Fitting a minibinder to phosphoglycolate phosphatase

This site on phosphoglycolate phosphatase from Gammaproteobacteria mixes nonpolar side chains with lysines and glutamates, across helices and loops. A binder has to cover the greasy parts without stripping water from charged groups and leaving them unpartnered. Every structure and binding verdict here comes from computation, and none has been measured.

The target sequence is: MDLSKYCVAVFDCDGVILDSNKVKSEAFSLALEGEPPELVSRFVEYHQLNGGISRYVKFEYFFKELKKQKDYHHDLEQALKRYGELSFQGLLKCSEVPHIRELLEYFRINNIPCYVASGGAQEEVQEVLKLRELSQYFDEIYGSPKSKIENLAELKSTGKLTGPMIYFGDAYSDLVAAKAFNMDFVFVNNVSEWEAGYNVCREQNISIVDDYSKLIETV

The starting minibinder, 93 residues long, is: SKKLKKAMKKRGKEIKKASKLLGDPDAEKAVEAHDPDGDDDFELLAAFLAVIAKKFKLGSPEYNTTSFAIFKLYAAMFEVQDERDRIKAEAAQ

Predicted complex (target, then binder):
């Protein structure tokens, strides 16, 4: 793969920049401590099948659709608060996806702007990347409640999505977003929770990597 | 083909759901102008994204529900395009 042709790079965060998928799956489960274990198990499965979708949509799904609770506003707020505390701490401590800094440095040296499009809460992602000294690699860092499609549409409206573009992602929502904006997609497979992702991407001749070492060797 | 027809039906259902949640004349106009056999899904999506941005408070329950419906619509649009691409590739063999 020739990275030198690209004018813009877009990154998911979880499973692409940070090795955080397990951290977040555990946080989703722990935020619902005290709820029926069967419902929590189905919820975690829902979360893993819906990578890149906001915590706001997911917890509302739990209380409204799985639990069928009529008056859930307070419980939803408590789950979001608990999840946010667990998620923030886990994101600060988790490993980076191997060679991510080398890949970002390549784009920086070649004056290729990089952006984050995350399903995570925007202020959380921005603060975590700042504290981890990764935010300087990105021109903008986007998250929820806006969806990846909404954030990329806004970025496109400013004229920033021009020329050949590349999108690094590990979820179905990333593939959908990349196709929506006519970006080449790289599936980051190693820690992805999208079980069908390898086969879907292979069948579509999409580039698949476990980490970025092989991409860097060719530059 | 049967898979394409199924995907297009699913897209149609998601268009109706998202348009109803938006509840806005601009979204309704975009749906009326949409050609199910054409190449204008992105124009419909852009119209829906413009409406949600001005109509609902960011992070409200209405925003979150509607934003998710727009994402599901976009996933359905991707499935239609993917099936069209598959048919075109098979015809070229």
């Amino acid at each position: 793969m020739d990275l030198s042709k690209y004018c813009v790079a877009v990154f998911d965060c979880d499973g692409v920049i940070l090795d955080s998928n397990k951290v977040k799956s555990e946080a989703f489960s722990l935020a619902l401590e005290g709820e029926p274990p069967e419902l929590v198990s189905r919820f975690v499965e829902y979360h893993q099948l819906n990578g890149g979708i906001s915590r706001y949509v997911k917890f509302e799904y739990f209380f409204k659709e799985l639990k069928k609770q009529k008056d859930y506003h307070h419980d939803l707020e408590q789950a979001l608060k608990r999840y946010g505390e667990l998620s923030f701490q886990g994101l600060l401590k988790c490993s980076e996806v191997p060679h991510i800094r080398e890949l970002l440095e390549y784009f920086r040296i070649n004056n290729i702007p990089c952006y984050v499009a995350s399903g995570g809460a925007q202020e959380e992602v921005q603060e975590v990347l700042k504290l981890r000294e990764l935010s300087q690699y990105f021109d903008e860092i986007y998250g929820s409640p806006k969806s990846k499609i909404e954030n990329l549409a806004e970025l496109k409206s400013t004229g920033k999505l021009t020329g050949p573009m590349i999108y690094f992602g590990d979820a179905y929502s990333d593939l959908v977003a990349a196709k929506a904006f006519n970006m080449d997609f790289v599936f980051v497979n190693n820690v992805s929770e999208w079980e069908a992702g390898y086969n879907v991407c292979r069948e579509q001749n999409i580039s698949i990597v476990d980490d970025y070492s092989k991409l860097i060797e060719t530059v | 083909s049967k898979k394409l027809k199924k995907a297009m039906k699913k897209r149609g259902k998601e268009i109706k759901k998202a348009s109803k949640l938006l509840g806005d004349p601009d979204a309704e106009k975009a749906v009326e102008a949409h050609d199910p056999d054409g190449d204008d899904d992105f124009e419909l999506l852009a119209a829906f994204l413009a409406v949600i941005a001005k109509k609902f408070k960011l992070g409200s329950p209405e925003y979150n529900t509607t934003s998710f419906a727009i994402f599901k619509l976009y996933a359905a649009m991707f499935e239609v395009q993917d099936e069209r691409d598959r048919i075109k590739a098979e015809a070229a063999q």

The binder mostly presents helix 4, with additional contacts from helix 3 and a loop. Each candidate makes one substitution in the incumbent, the best design so far, and is compared with it.

Candidate 1 is N64M, and predicted affinity decreases sharply. In the incumbent, N64 on helix 4 rests against target Y56. Methionine trades a short polar amide for a longer, flexible nonpolar chain, but the variant cannot be placed reliably on the target, so the cause is unclear. N64 stays.

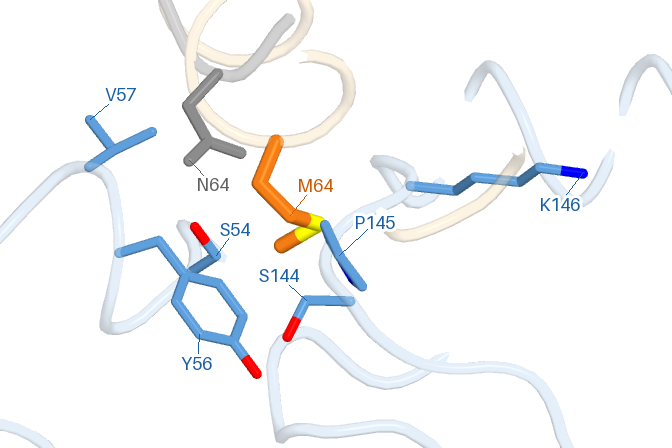
N64M laid onto the earlier design's pose, with the old side chain gray, the new one orange, and target residues including Y56, V57 and P145 blue. The close-ups each come from a single predicted structure, whose polar contacts are dashed; the text goes by what most predictions agree on, which may be fewer bonds.

Candidate 2, F71Y, is predicted to bind worse. F71, in helix 4, lies against target I53 and S173. The added hydroxyl may be costly to bury there, although there is no dependable model of the variant complex to check this against. The incumbent stands.

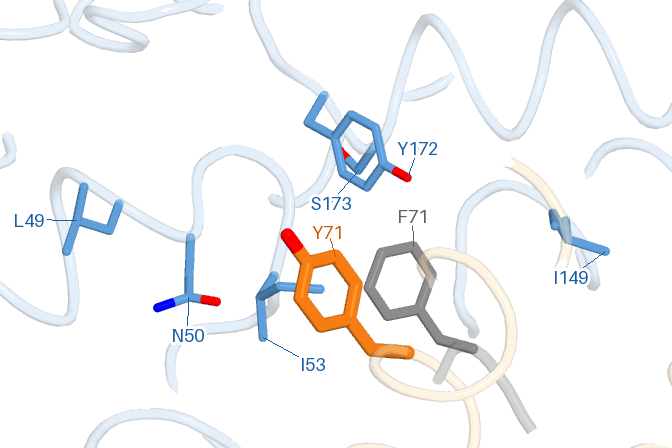
F71Y with target N50, I53, I149 and S173.

Candidate 3 makes the substitution T65K, which the calculation disfavors. T65 on helix 4 only grazes target E60. A lysine might be expected to pair with that glutamate, but the variant's placement is uncertain and gives no evidence of a salt bridge. Threonine is kept.

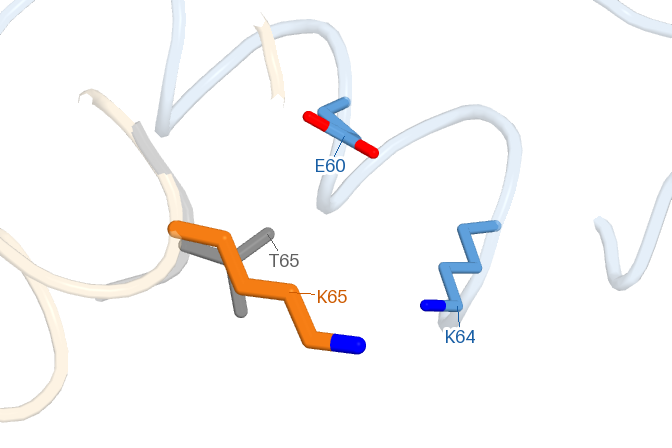
T65K laid onto the earlier design's pose, with target E60 and K64.

With candidate 4, F68V, predicted affinity decreases. The ring of F68 extends from helix 4 to target I53 and V57. Valine may cover too little of that nonpolar patch for this particular incumbent, though no trustworthy bound arrangement emerges. F68 remains.

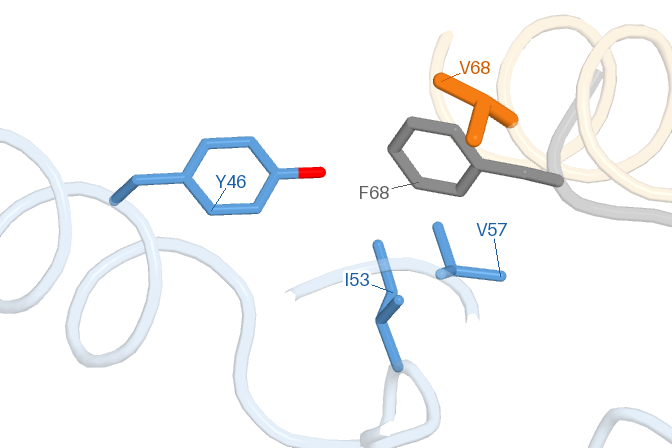
F68V with target Y46, I53 and V57.

Candidate 5, F42E, is predicted to bind far better. Neither residue at this helix 3 position holds a consistent contact with the target, and binder L49 loses its packing against target E150, so the contacts do not explain the gain. One possibility is that a polar side chain suits the spot better than an aromatic ring with no partner on the target. This becomes the incumbent.

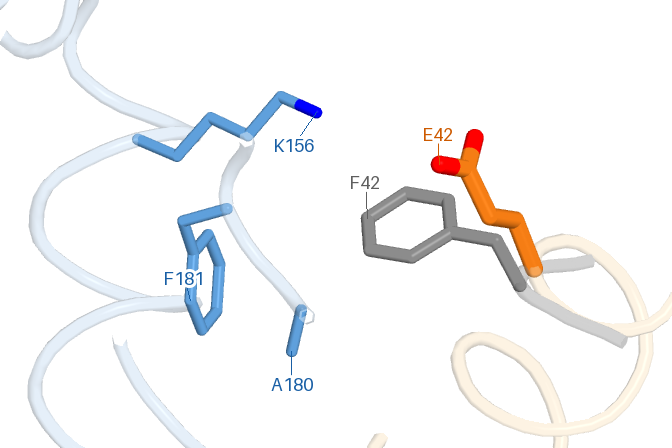
F42E with target K156, A180 and F181.

Candidate 6 carries F71A and is strongly disfavored by the calculation. In this incumbent F71 touches target I53, S173 and V176, whereas alanine keeps no regular contact. Binder Y74 picks up target V176, but that apparently cannot replace a ring spanning the middle of the site. F71 is retained.

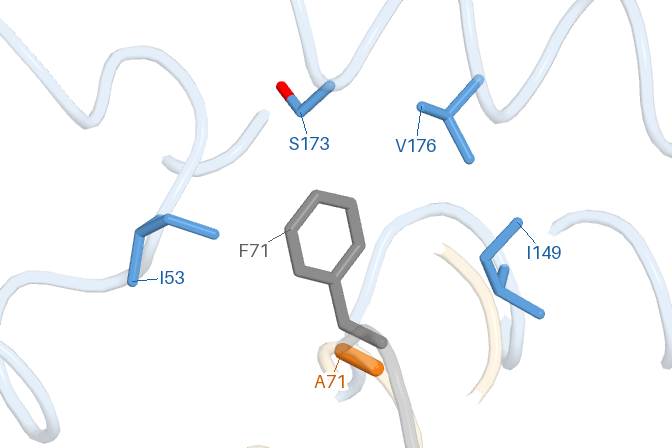
F71A with target I53, I149, S173 and V176.

For candidate 7, F68Q, predicted affinity decreases. Glutamine still reaches target I53 but loses V57. Binder F71 gains target I149 and binder A75 gains target V176, without making up the difference. A polar amide is plausibly a poorer partner than a ring for this aliphatic patch, and the substitution is dropped.

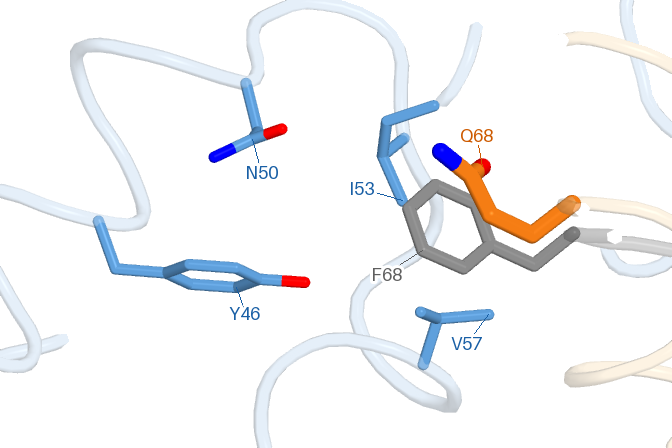
F68Q with target Y46, N50, I53 and V57.

Candidate 8 carries F78V and is strongly favored by the calculation. Valine keeps this helix 4 position against target K179, and new contacts appear elsewhere. Binder E42 forms a salt bridge with target K156, binder D82 forms one with target K179, and binder A75 meets target V176. The likely reading is that a smaller side chain lets the binder seat more closely. V78 joins E42 in the incumbent.

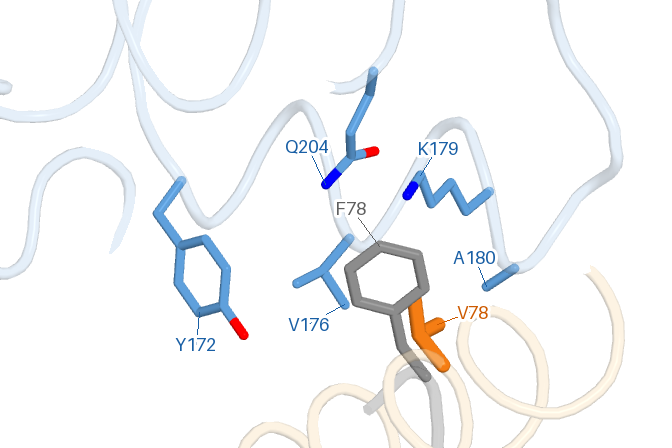
F78V with target Y172, V176, K179 and A180.

With candidate 9, Y74V, predicted affinity increases. The tyrosine on helix 4 contacts target I149 and A180, while valine contacts I149 and V176. A compact aliphatic group seems to fit between these branched side chains more comfortably than a large ring. V74 is carried forward.

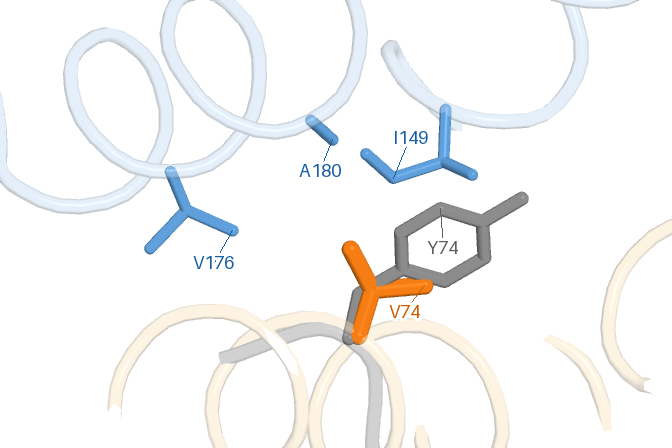
Y74V with target I149, V176 and A180.

Candidate 10, E42R, leaves predicted affinity about the same. Reversing the charge removes the salt bridge to target K156, and arginine finds no lasting partner. This suggests that the bridge contributes little, and that the benefit of F42E lies more in replacing phenylalanine with something polar. The incumbent keeps E42.

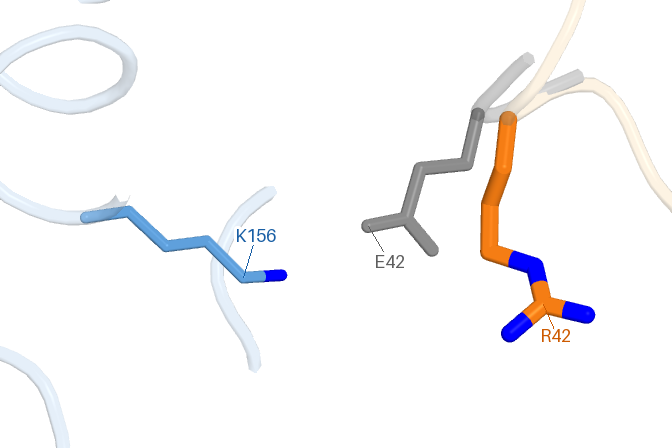
E42R with target K156.

Candidate 11 is V74W, and it is predicted to bind far worse. Valine nestles against target I149 and V176, but the tryptophan variant has no well-defined position on the target. Since valine also outranks tyrosine here, crowding is a reasonable inference. V74 stays.

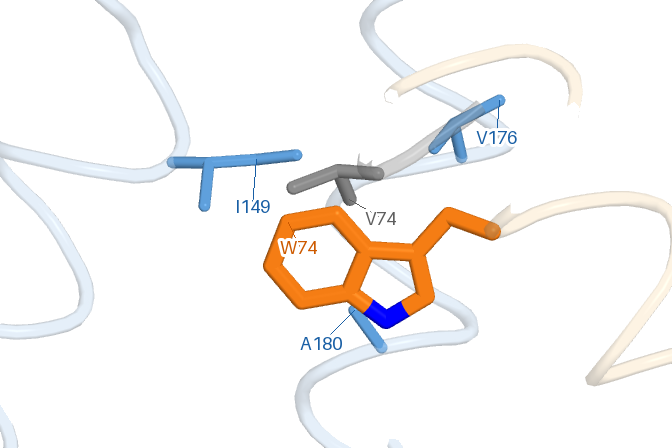
V74W with target I149, V176 and A180.

Candidate 12 introduces D82Q, which the calculation neither favors nor disfavors. D82 on helix 4 lies against target K179 and forms a salt bridge with it. Glutamine instead makes a hydrogen bond to target Q204. One polar contact may offset the other, or neither may matter much. D82 is kept.

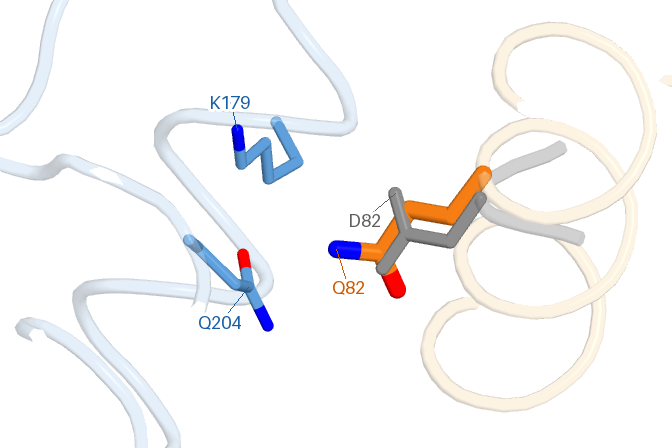
D82Q with target K179 and Q204.

Candidate 13, Y63H, is predicted to bind about as well as the incumbent. Y63 on helix 4 leans on target P145 and K146 and hydrogen-bonds to target E150. Histidine preserves that bond while packing against P145 and E150, and binder L49 regains contact with E150. A smaller polar ring appears able to do the same job, and the incumbent is unchanged.

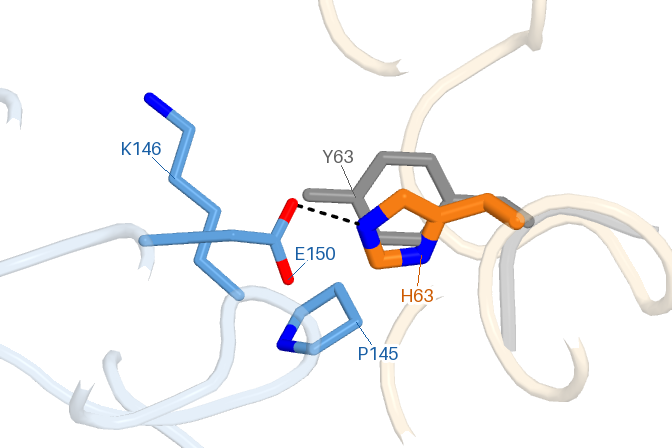
Y63H with target P145, K146 and E150.

For candidate 14, Y63F, predicted affinity decreases steeply. Phenylalanine lacks only the hydroxyl that bonds to target E150, yet the binder can no longer be placed with confidence. Together with the histidine result, this points to a need for a hydrogen-bond donor, perhaps because covering a carboxylate without one is costly. Y63 remains.

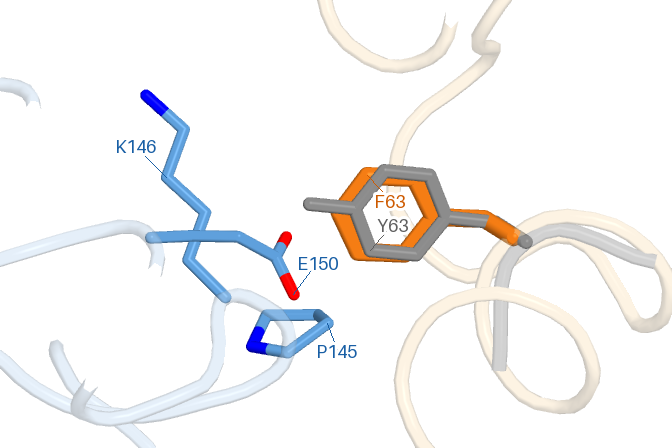
Y63F laid onto the earlier design's pose, with target P145, K146 and E150.

Candidate 15 is L58A, and predicted affinity holds roughly steady. The leucine, in a binder loop, sits against target P145 and K146, while alanine only brushes P145. That packing seems dispensable, but with no gain the incumbent keeps L58.

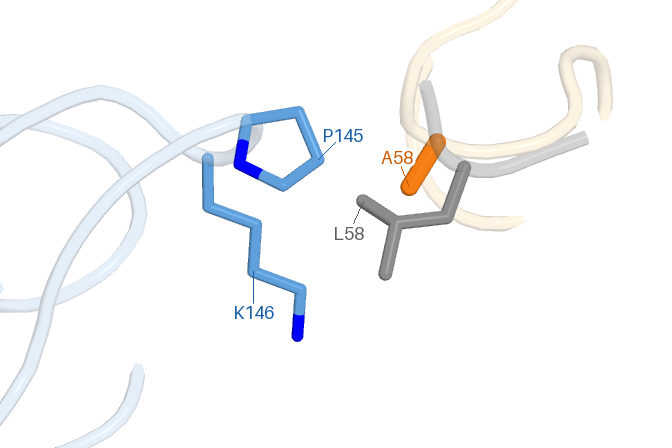
L58A with target P145 and K146.

Candidate 16 applies F68V to the current incumbent and is predicted to bind about equally well. Valine holds target V57 and loses I53. Binder N64 gains target V57, binder F71 exchanges target I53 for Y172, and binder Y63 and A75 lose target P145 and Y172, respectively. The same substitution is disfavored in candidate 4, so the intervening changes may together make the interface more forgiving, though none can be singled out. F68 is retained.

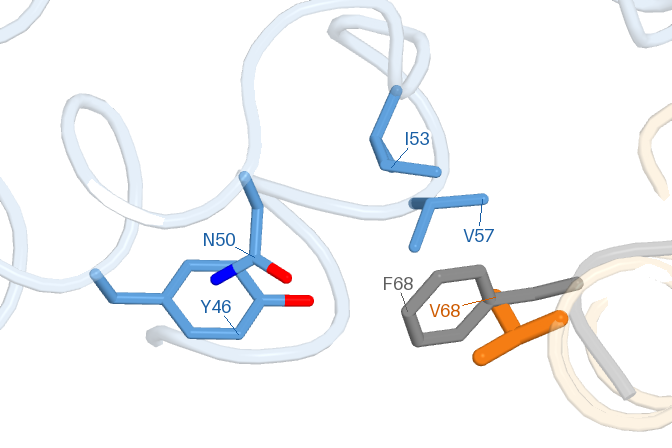
F68V with target Y46, N50, I53 and V57.

With candidate 17, N64L, predicted affinity is essentially unchanged. Asparagine now only skims target Y56, V57 and P145, whereas leucine packs against Y56 and V57. Binder F71 gains target Y172, but binder Y63 loses its packing with target P145 and K146, so the effects may cancel. The methionine result therefore cannot reflect a general ban on nonpolar residues here, and either side-chain shape or the different incumbent could account for it. N64 stays.

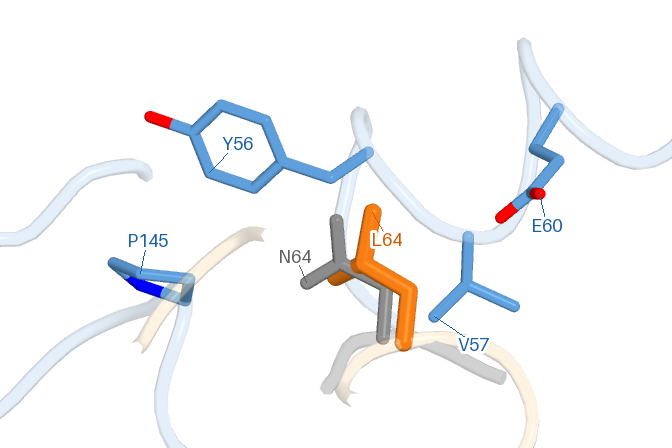
N64L with target Y56, V57, E60 and P145.

The best design overall is candidate 9, which combines F42E, Y74V and F78V. It has a confidently modelled interface and is predicted to bind far better than the start.

Its sequence is: SKKLKKAMKKRGKEIKKASKLLGDPDAEKAVEAHDPDGDDDEELLAAFLAVIAKKFKLGSPEYNTTSFAIFKLVAAMVEVQDERDRIKAEAAQ

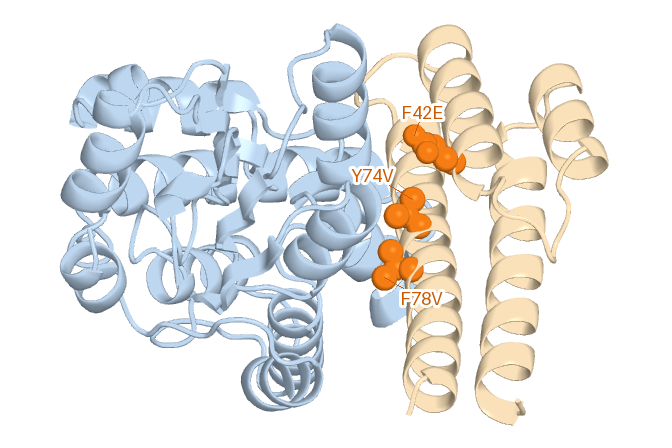
The whole final complex, with the target pale blue, the binder pale orange, and side chains that differ from the start as orange spheres.

The predictions favor a binder whose helix 4 carries the interface. Binder position 71 does best with phenylalanine against target I53, S173 and V176. Position 63 calls for a ring that can donate a hydrogen bond to target E150, either tyrosine or histidine, with binder S67 bonding to the same glutamate. At binder positions 74 and 78, compact valines are preferred against the target surface formed by I149, V176, K179 and A180. Phenylalanine is the safest choice at binder position 68, over target I53 and V57, with valine tolerated only in the later design.

Binder position 42 is favored with a charged side chain of either sign, while 58, 64 and 82 accept alanine, leucine and glutamine, respectively, in the best design. The modelled salt bridges to target K156 and K179 can each be given up at little predicted cost. On the binder, the calculation argues against bulky aromatics at 42, 74 and 78, alanine or tyrosine at 71, glutamine at 68, and loss of the donor at 63. Methionine at 64 and lysine at 65 are also disfavored, at least in the starting design.